Editing a nanobody against a DUF4404 family protein from Methylococcales

Target sequence: MIQDTIVKINALIERADRLTSEQRRQLLDLIAQLQRDIQLIETVDHEQAQSVAVLAKLASHEYLRAEQNPELIAMAEKGLALAIEDYEESHPKLYQTLQSLCIALRGLGV

Starting nanobody, numbered sequentially along its chain: QVQLQESGGGLVQPGGSLRLSCAASGTNLVLFSMGWYRQAPGKERELVASIKVKGRTNYAESVEGRFTISRDNVKNTLYLQMNSLKPEDTAMYYCRDGFFKSWGQGTQVTVSS

Modelled complex:
């Protein structure tokens, strides 16, 4: 389930035409780190780990599609914020990885 | 990108009140954890109050009971109600987005008799 979601995010990044080689590598590295960070919470809270993975996929999809929908981007980002707020202190690496992902994705769209 | 603009500062007497506003705008508007910071001349910027996505608030000890942070998610506006102001509250006040680490330009609060 979570691994399938990560595979789908990587596929979105690999096929996105707007990315330079450097942007693609940066995003793939962040997704690899995200996978490792999610594994740290998966054993404690599987449902929350699934929510984070799905929301990261939605954000990636909405940022990388050719015709962006700003309302869906905002919803995905808000969903991530709600899903990970409790982890800022206990799992700061996961929180930081998701921040970096959103910042990198925003740099593409704006 | 989120853009932050503070307003509501000014000159006020000790014991007075001010309400600061921070308007957030941008194409992908999301209000994450937000905070008010202040910087007095010659000092480092310090956290005054914060509010989490789910609404939990934190305050610096020096302002607790006197200041109230709040937000309006419809207007995408963050507020700081400052009551019982003291000369030591004199500073430039900044709002900050805690997720994207964006800062506003600041609004001056001056408390003097």
């Amino acid at each position: 389930m979570i691994q399938d979601t990560i595979v789908k995010i990587n596929a979105l990044i690999e096929r996105a035409d707007r990315l330079t080689s450097e942007q693609r590598r940066q995003l793939l590295d962040l997704i690899a780190q995200l996978q490792r960070d999610i594994q740290l919470i998966e054993t404690v809270d599987h449902e929350q780990a699934q929510s984070v993975a799905v929301l990261a996929k939605l954000a990636s999809h909405e940022y990388l599609r050719a015709e962006q929908n700003p309302e869906l981007i905002a919803m995905a980002e808000k969903g991530l914020a709600l899903a990970i707020e409790d982890y800022e202190e206990s799992h700061p690496k996961l929180y930081q990885t998701l921040q970096s992902l959103c910042i990198a994705l925003r740099g593409l769209g704006v | 990108q989120v853009q932050l603009q503070e307003s509501g500062g000014g000159l006020v007497q000790p014991g007075g009140s001010l309400r600061l506003s921070c308007a957030a705008s941008g194409t992908n508007l999301v209000l994450f954890s937000m905070g008010w910071y202040r910087q007095a001349p010659g000092k480092e910027r310090e956290l005054v109050a914060s509010i989490k996505v789910k609404g939990r608030t934190n305050y610096a000890e020096s302002v607790e009971g006197r200041f109230t942070i709040s937000r309006d998610n419809v207007k995408n506006t963050l507020y700081l109600q400052m009551n019982s102001l003291k000369p030591e509250d004199t500073a430039m006040y900044y709002c900050r987005d805690g997720f994207f680490k964006s800062w506003g330009q600041g609004t001056q609060v001056t408390v003097s008799s």

All structures and binding effects here are computed, not measured, and may be mistaken.

1. Would you keep or drop the binder edit serine 33 to threonine? Result: Either way; predicted binding hardly shifts, and the starting design remains the incumbent. Serine grazes target Glu85, while threonine hydrogen-bonds to it, perhaps gaining little over the bonds both groups could make with water.

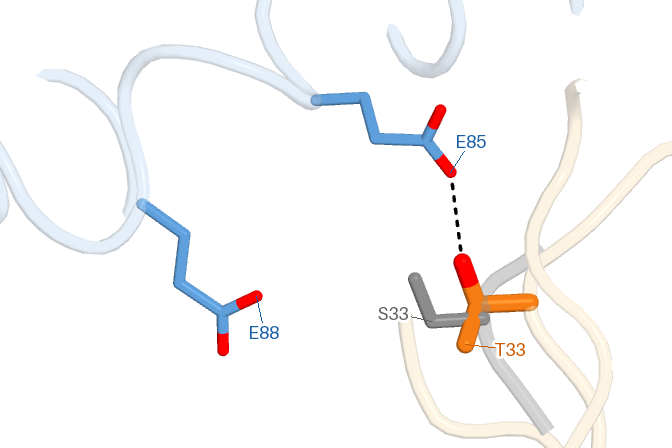
Serine 33 to threonine beside target Glu85 and Glu88, with the old side chain gray, the new orange and target residues blue. The close-ups each come from a single predicted structure, whose polar contacts are dashed; some don't hold up in repeat predictions, and the text doesn't count them.

2. Is phenylalanine 99 to glycine affinity-enhancing, affinity-reducing or neutral? Result: Affinity-reducing, by prediction. The ring rests against target Tyr95, Gln99 and Cys102. Glycine has no side chain to fill that space, and no reliable pose emerges, suggesting that this position anchors the binder.

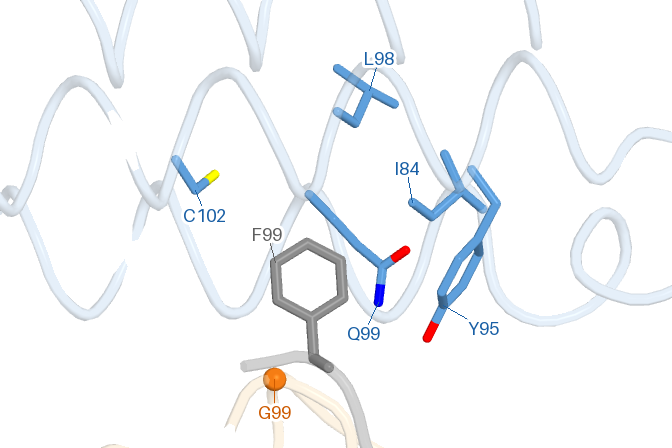
Phenylalanine 99 to glycine, overlaid on the earlier pose, near target Tyr95, Gln99 and Cys102.

3. How do leucine 29 to phenylalanine, valine 30 to histidine and valine 53 to arginine alter recognition? Result: Predicted recognition worsens. In the incumbent, Leu29 grazes target Ala74, Val30 meets Ala74, Glu77 and Lys78, and Val53 meets Leu82 and Glu85. Larger residues may crowd this helical surface, but the candidate's placement is uncertain.

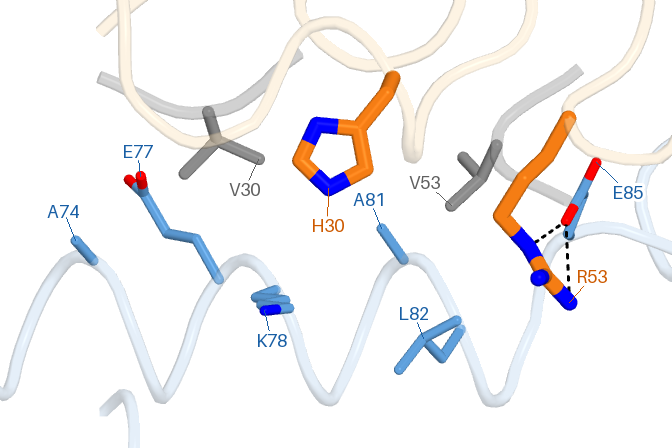
Valine 53 to arginine and valine 30 to histidine near target Glu77, Lys78, Leu82 and Glu85.

4. What's the binding outcome of lysine 54 to phenylalanine? Result: A predicted reduction. Lysine lies against target Leu82, makes a backbone hydrogen bond to Glu85 and pairs with Asp86. The candidate has no dependable pose; a bulky nonpolar ring probably suits this acidic patch poorly.

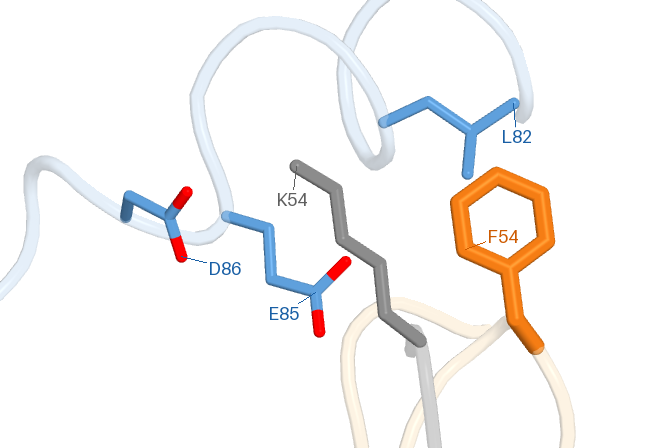
Lysine 54 to phenylalanine beside target Leu82, Glu85 and Asp86.

5. Would you keep or drop threonine 27 to serine, leucine 31 to glutamine and phenylalanine 99 to tryptophan? Result: Keep them; predicted binding improves, making this the incumbent. Tryptophan retains phenylalanine's contacts and also reaches target Ala81, Ile84 and Leu98. Binder Gln31 adds a hydrogen bond to target Lys78, while position 27 stays peripheral and Val30 loses some packing. Fuller nonpolar burial plausibly helps, though no edit is isolated.

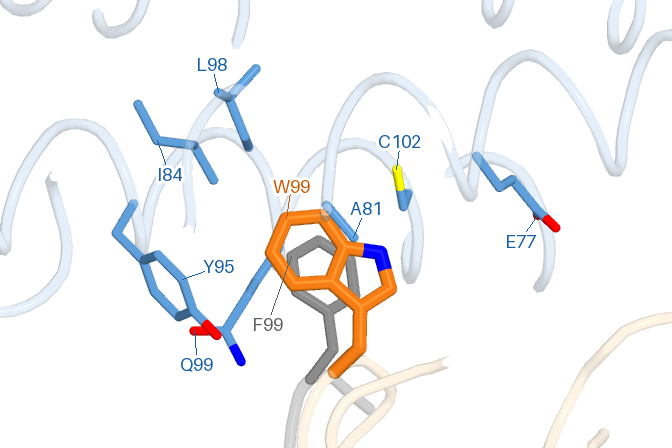
Phenylalanine 99 to tryptophan among target Ala81, Ile84, Tyr95, Leu98 and Cys102.

6. How would you classify serine 27 to alanine, leucine 29 to tyrosine and phenylalanine 32 to valine? Result: Strongly affinity-reducing, as modelled. Phenylalanine covers target Glu77 and Ala81, whereas valine only brushes Ala81, and binder Val53 and Phe100 also lose packing. Positions 27 and 29 make little contact either way, so the missing ring is a plausible but unproven cause.

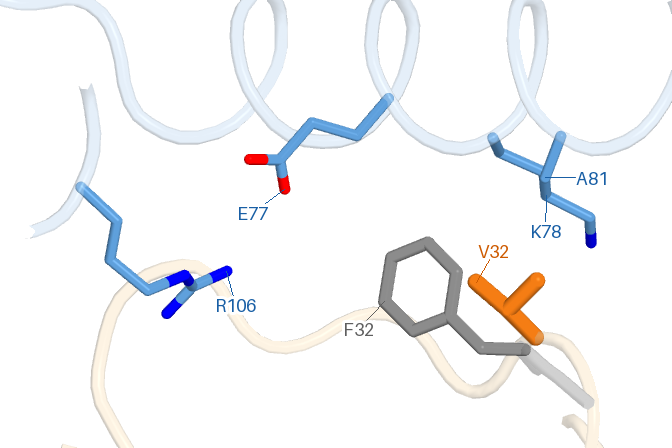
Phenylalanine 32 to valine near target Glu77, Lys78 and Ala81.

7. How do lysine 54 to serine, glycine 98 to asparagine and phenylalanine 100 to leucine alter recognition? Result: Predicted recognition improves, and this becomes the incumbent. Serine gives up the salt bridge to target Asp86 but adds a hydrogen bond to Glu85. Asparagine preserves the backbone bond to target Gln99, and leucine retains only Arg106 among the ring's partners. Binder Trp99 gains a hydrogen bond to target Glu77, so the group may resettle the interface favorably.

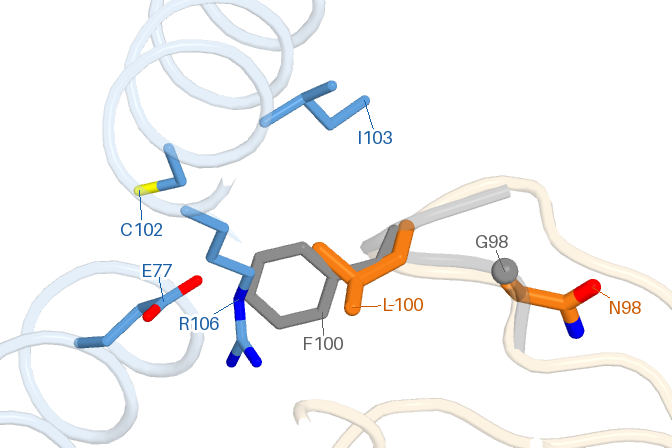
Phenylalanine 100 to leucine and glycine 98 to asparagine, with target Glu77, Cys102, Ile103 and Arg106.

8. What's the binding outcome of valine 30 to aspartate? Result: A large predicted reduction. Valine has no stable contact in this incumbent, while aspartate forms a salt bridge with target Lys78, so the contacts do not explain the loss. Stripping water from a charged group may cost more than the pairing returns.

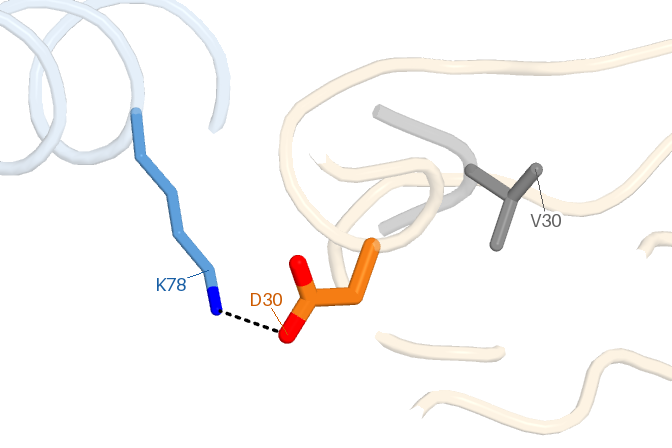
Valine 30 to aspartate near target Lys78, with the old binder overlaid on the new pose.

9. Would you keep or drop lysine 101 to arginine? Result: Either way; predicted binding is about the same, so lysine stays. Both lie against target Gln99. Arginine adds hydrogen bonds to target Gln99 and Ser100 and reaches Ile103, yet these extra contacts bring no evident benefit.

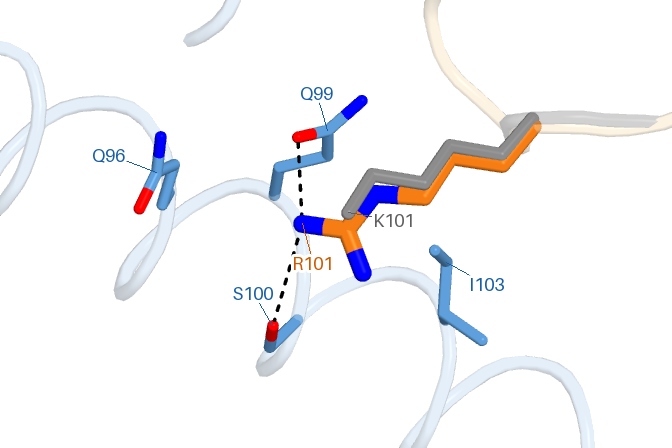
Lysine 101 to arginine beside target Gln99, Ser100 and Ile103.

10. Is serine 27 to threonine affinity-enhancing, affinity-reducing or neutral? Result: Neutral, by prediction, and serine stays. Both make a backbone hydrogen bond to target Arg106, which presumably gains nothing from an added methyl group.

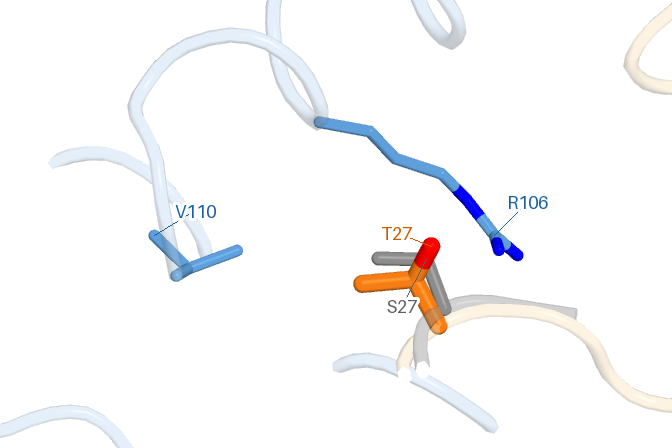
Serine 27 to threonine near target Arg106 and Val110.

11. How do asparagine 28 to aspartate, serine 54 to aspartate and asparagine 98 to serine alter recognition? Result: Predicted recognition worsens. Position 28 gains a salt bridge with target Arg106, and 98 keeps its backbone bond. Asp54, however, replaces serine's side-chain hydrogen bond with a negative charge beside target Glu85, and that repulsion may outweigh the gain.

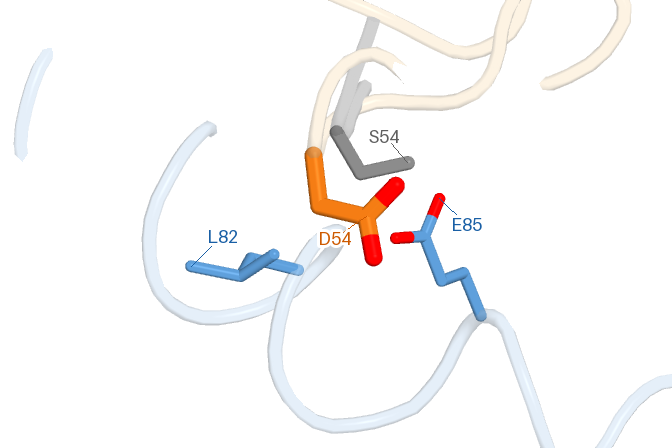
Serine 54 to aspartate beside target Leu82 and Glu85.

12. What's the binding outcome of lysine 52 to glutamate, valine 53 to isoleucine and serine 54 to tyrosine? Result: A large predicted reduction. The incumbent's residues all engage target Glu85, with Val53 also against Lys78, Ala81 and Leu82. The candidate cannot be placed reliably; added negative charge and bulk could each disturb this close fit.

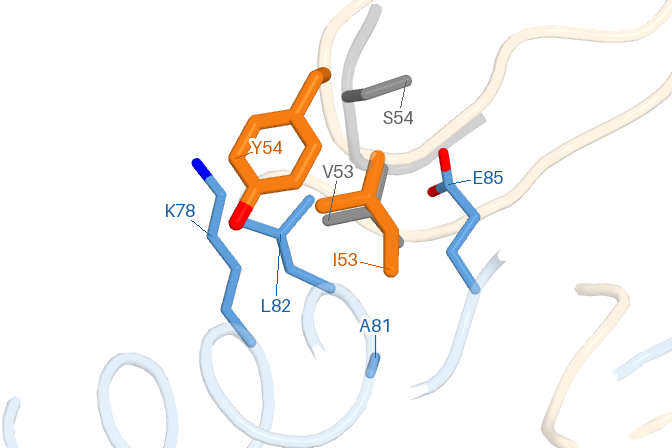
Valine 53 to isoleucine and serine 54 to tyrosine, overlaid on the earlier pose, near target Leu82 and Glu85.

13. Would you keep or drop serine 27 to glutamine, phenylalanine 32 to lysine and leucine 100 to tryptophan? Result: Drop them; predicted binding suffers badly. Position 27 loses its bond to target Arg106, Lys32 holds none of the ring's contacts, and binder Trp99 loses its bond to target Glu77. Trp100 covers more surface than leucine, apparently without compensating.

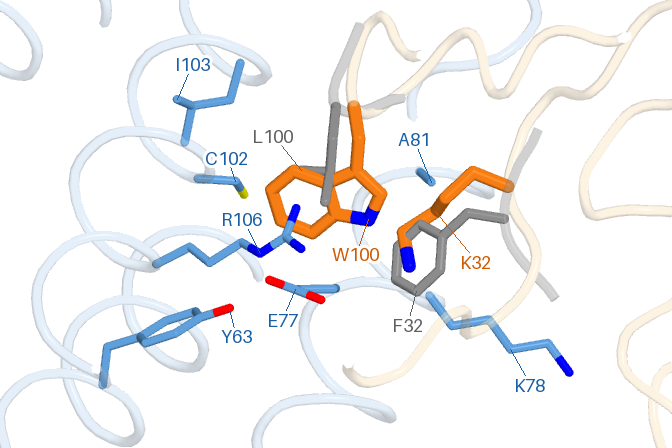
Leucine 100 to tryptophan and phenylalanine 32 to lysine near target Glu77, Ala81, Ile103 and Arg106.

14. How would you classify leucine 29 to valine? Result: Affinity-enhancing, as modelled, and it becomes the incumbent. Leucine skims target Ala74 and valine has no lasting contact, so the effect looks indirect. The smaller residue may reposition the loop: binder Asn28 gains a backbone bond to target Arg106, and Val30 settles against Ala74 and Lys78, although binder Gln31 and Phe32 lose packing on that lysine.

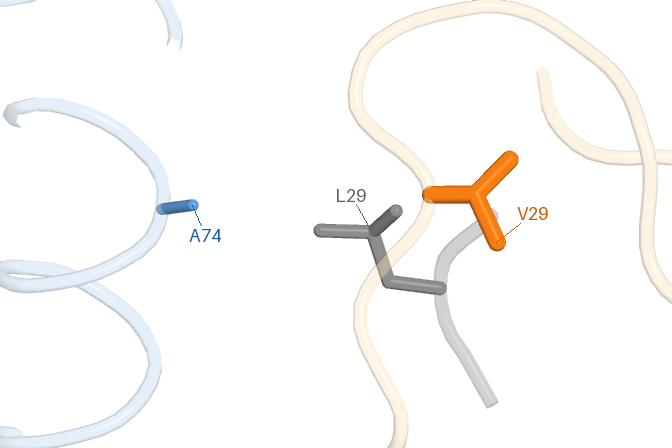
Leucine 29 to valine near target Ala74.

15. How do phenylalanine 32 to tyrosine, serine 54 to glutamate and leucine 100 to proline alter recognition? Result: Predicted recognition worsens sharply. With no trustworthy pose, explanations are tentative. Tyrosine adds a hydroxyl where the ring meets target Glu77 and Ala81, glutamate may repel target Glu85, and proline could distort the loop touching target Arg106.

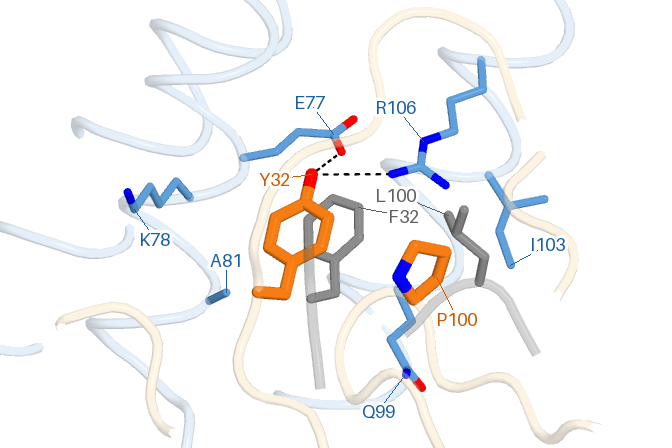
Phenylalanine 32 to tyrosine and leucine 100 to proline near target Glu77, Ala81 and Arg106.

16. What's the binding outcome of glutamine 31 to aspartate, phenylalanine 32 to isoleucine and leucine 100 to serine? Result: A predicted reduction. Aspartate turns a glancing contact with target Lys78 into a salt bridge, but isoleucine loses target Ala81 and serine scarcely reaches Arg106. Binder Val30 also loosens, so lost packing probably outweighs the charge pair.

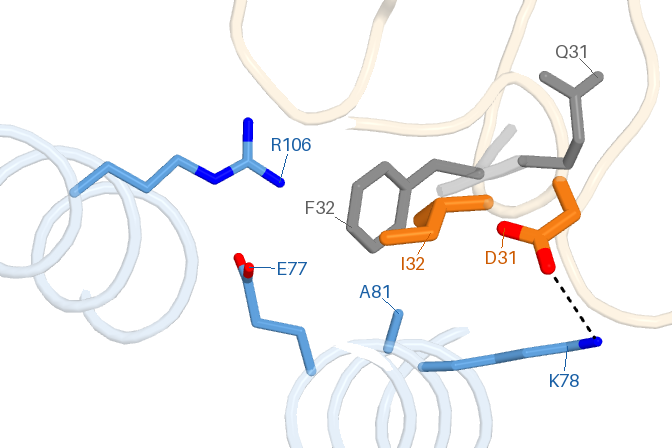
Phenylalanine 32 to isoleucine and glutamine 31 to aspartate near target Glu77, Lys78 and Ala81.

17. Would you keep or drop phenylalanine 32 to tryptophan, arginine 56 to glycine and asparagine 98 to aspartate? Result: Drop them; predicted binding suffers greatly. Glycine forfeits salt bridges to target Glu85 and Asp86, tryptophan trades target Ala81 for Lys78, and aspartate keeps the backbone bond to target Gln99. Binder Asn28 and Val30 also lose contacts, so both charge loss and loop movement may contribute.

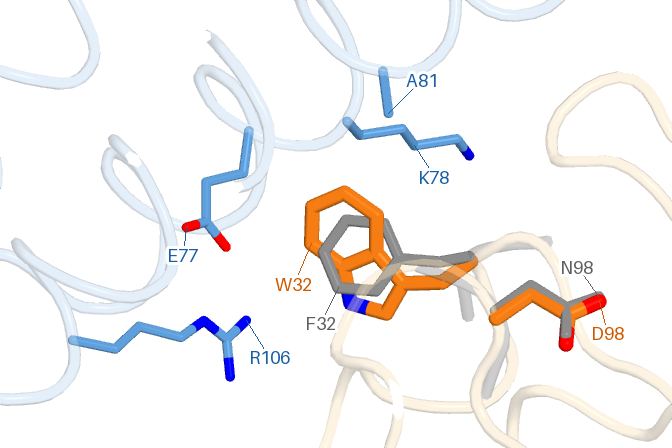
Phenylalanine 32 to tryptophan and asparagine 98 to aspartate, with target Glu77, Lys78, Ala81 and Arg106.

18. Is valine 30 to alanine affinity-enhancing, affinity-reducing or neutral? Result: Strongly affinity-reducing, by prediction. Valine sits against target Ala74 and Lys78, whereas alanine only grazes Lys78, and binder Asn28 loses its bond to target Arg106. Binder Gln31 gains contacts, but valine's branched nonpolar shape seems important for seating this loop.

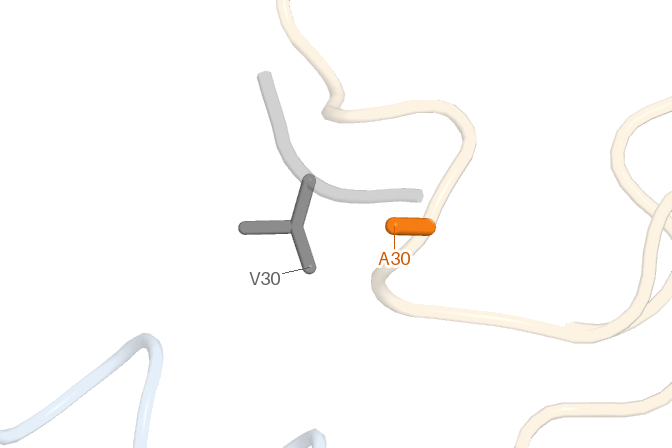
Valine 30 to alanine, with the old binder overlaid on the new pose.

Candidate 14, which also carries the edits of candidates 5 and 7, is the best overall, with a confidently modelled interface and far better predicted binding than the start: QVQLQESGGGLVQPGGSLRLSCAASGSNVVQFSMGWYRQAPGKERELVASIKVSGRTNYAESVEGRFTISRDNVKNTLYLQMNSLKPEDTAMYYCRDNWLKSWGQGTQVTVSS

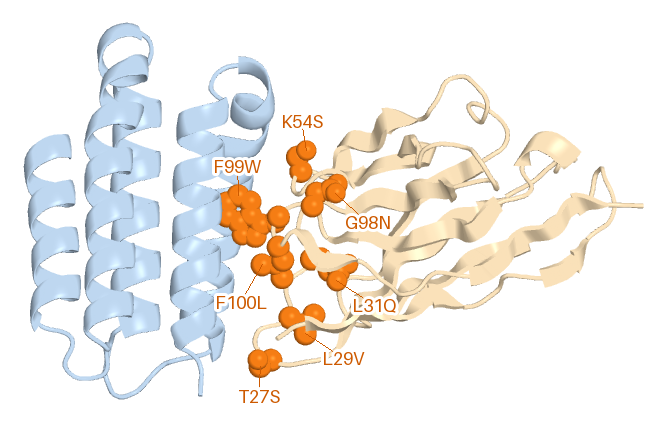
The final complex, with the target pale blue, the binder pale orange and side chains that differ from the start as orange spheres.

The predictions favor a nonpolar core against the target's helices. Binder position 99 wants a large aromatic, with tryptophan reaching target Ala81, Ile84, Tyr95 and Cys102. Around it sit Val30, Phe32, Val53 and Leu100, while Val29 appears to help indirectly. Every candidate replacing Phe32 fares worse, though always alongside other edits.

Facing target Glu85 and Asp86, the favored arrangement is a small, neutral hydrogen-bonding residue at binder position 54, flanked by positive Lys52 and Arg56. Backbone bonds to target Glu85, Gln99 and Arg106 complete the fit.

The predictions discourage acidic or aromatic residues at 54, shrinking or charging 30, and removing the ring at 99. An added salt bridge or hydrogen bond alone is no assurance of better predicted binding.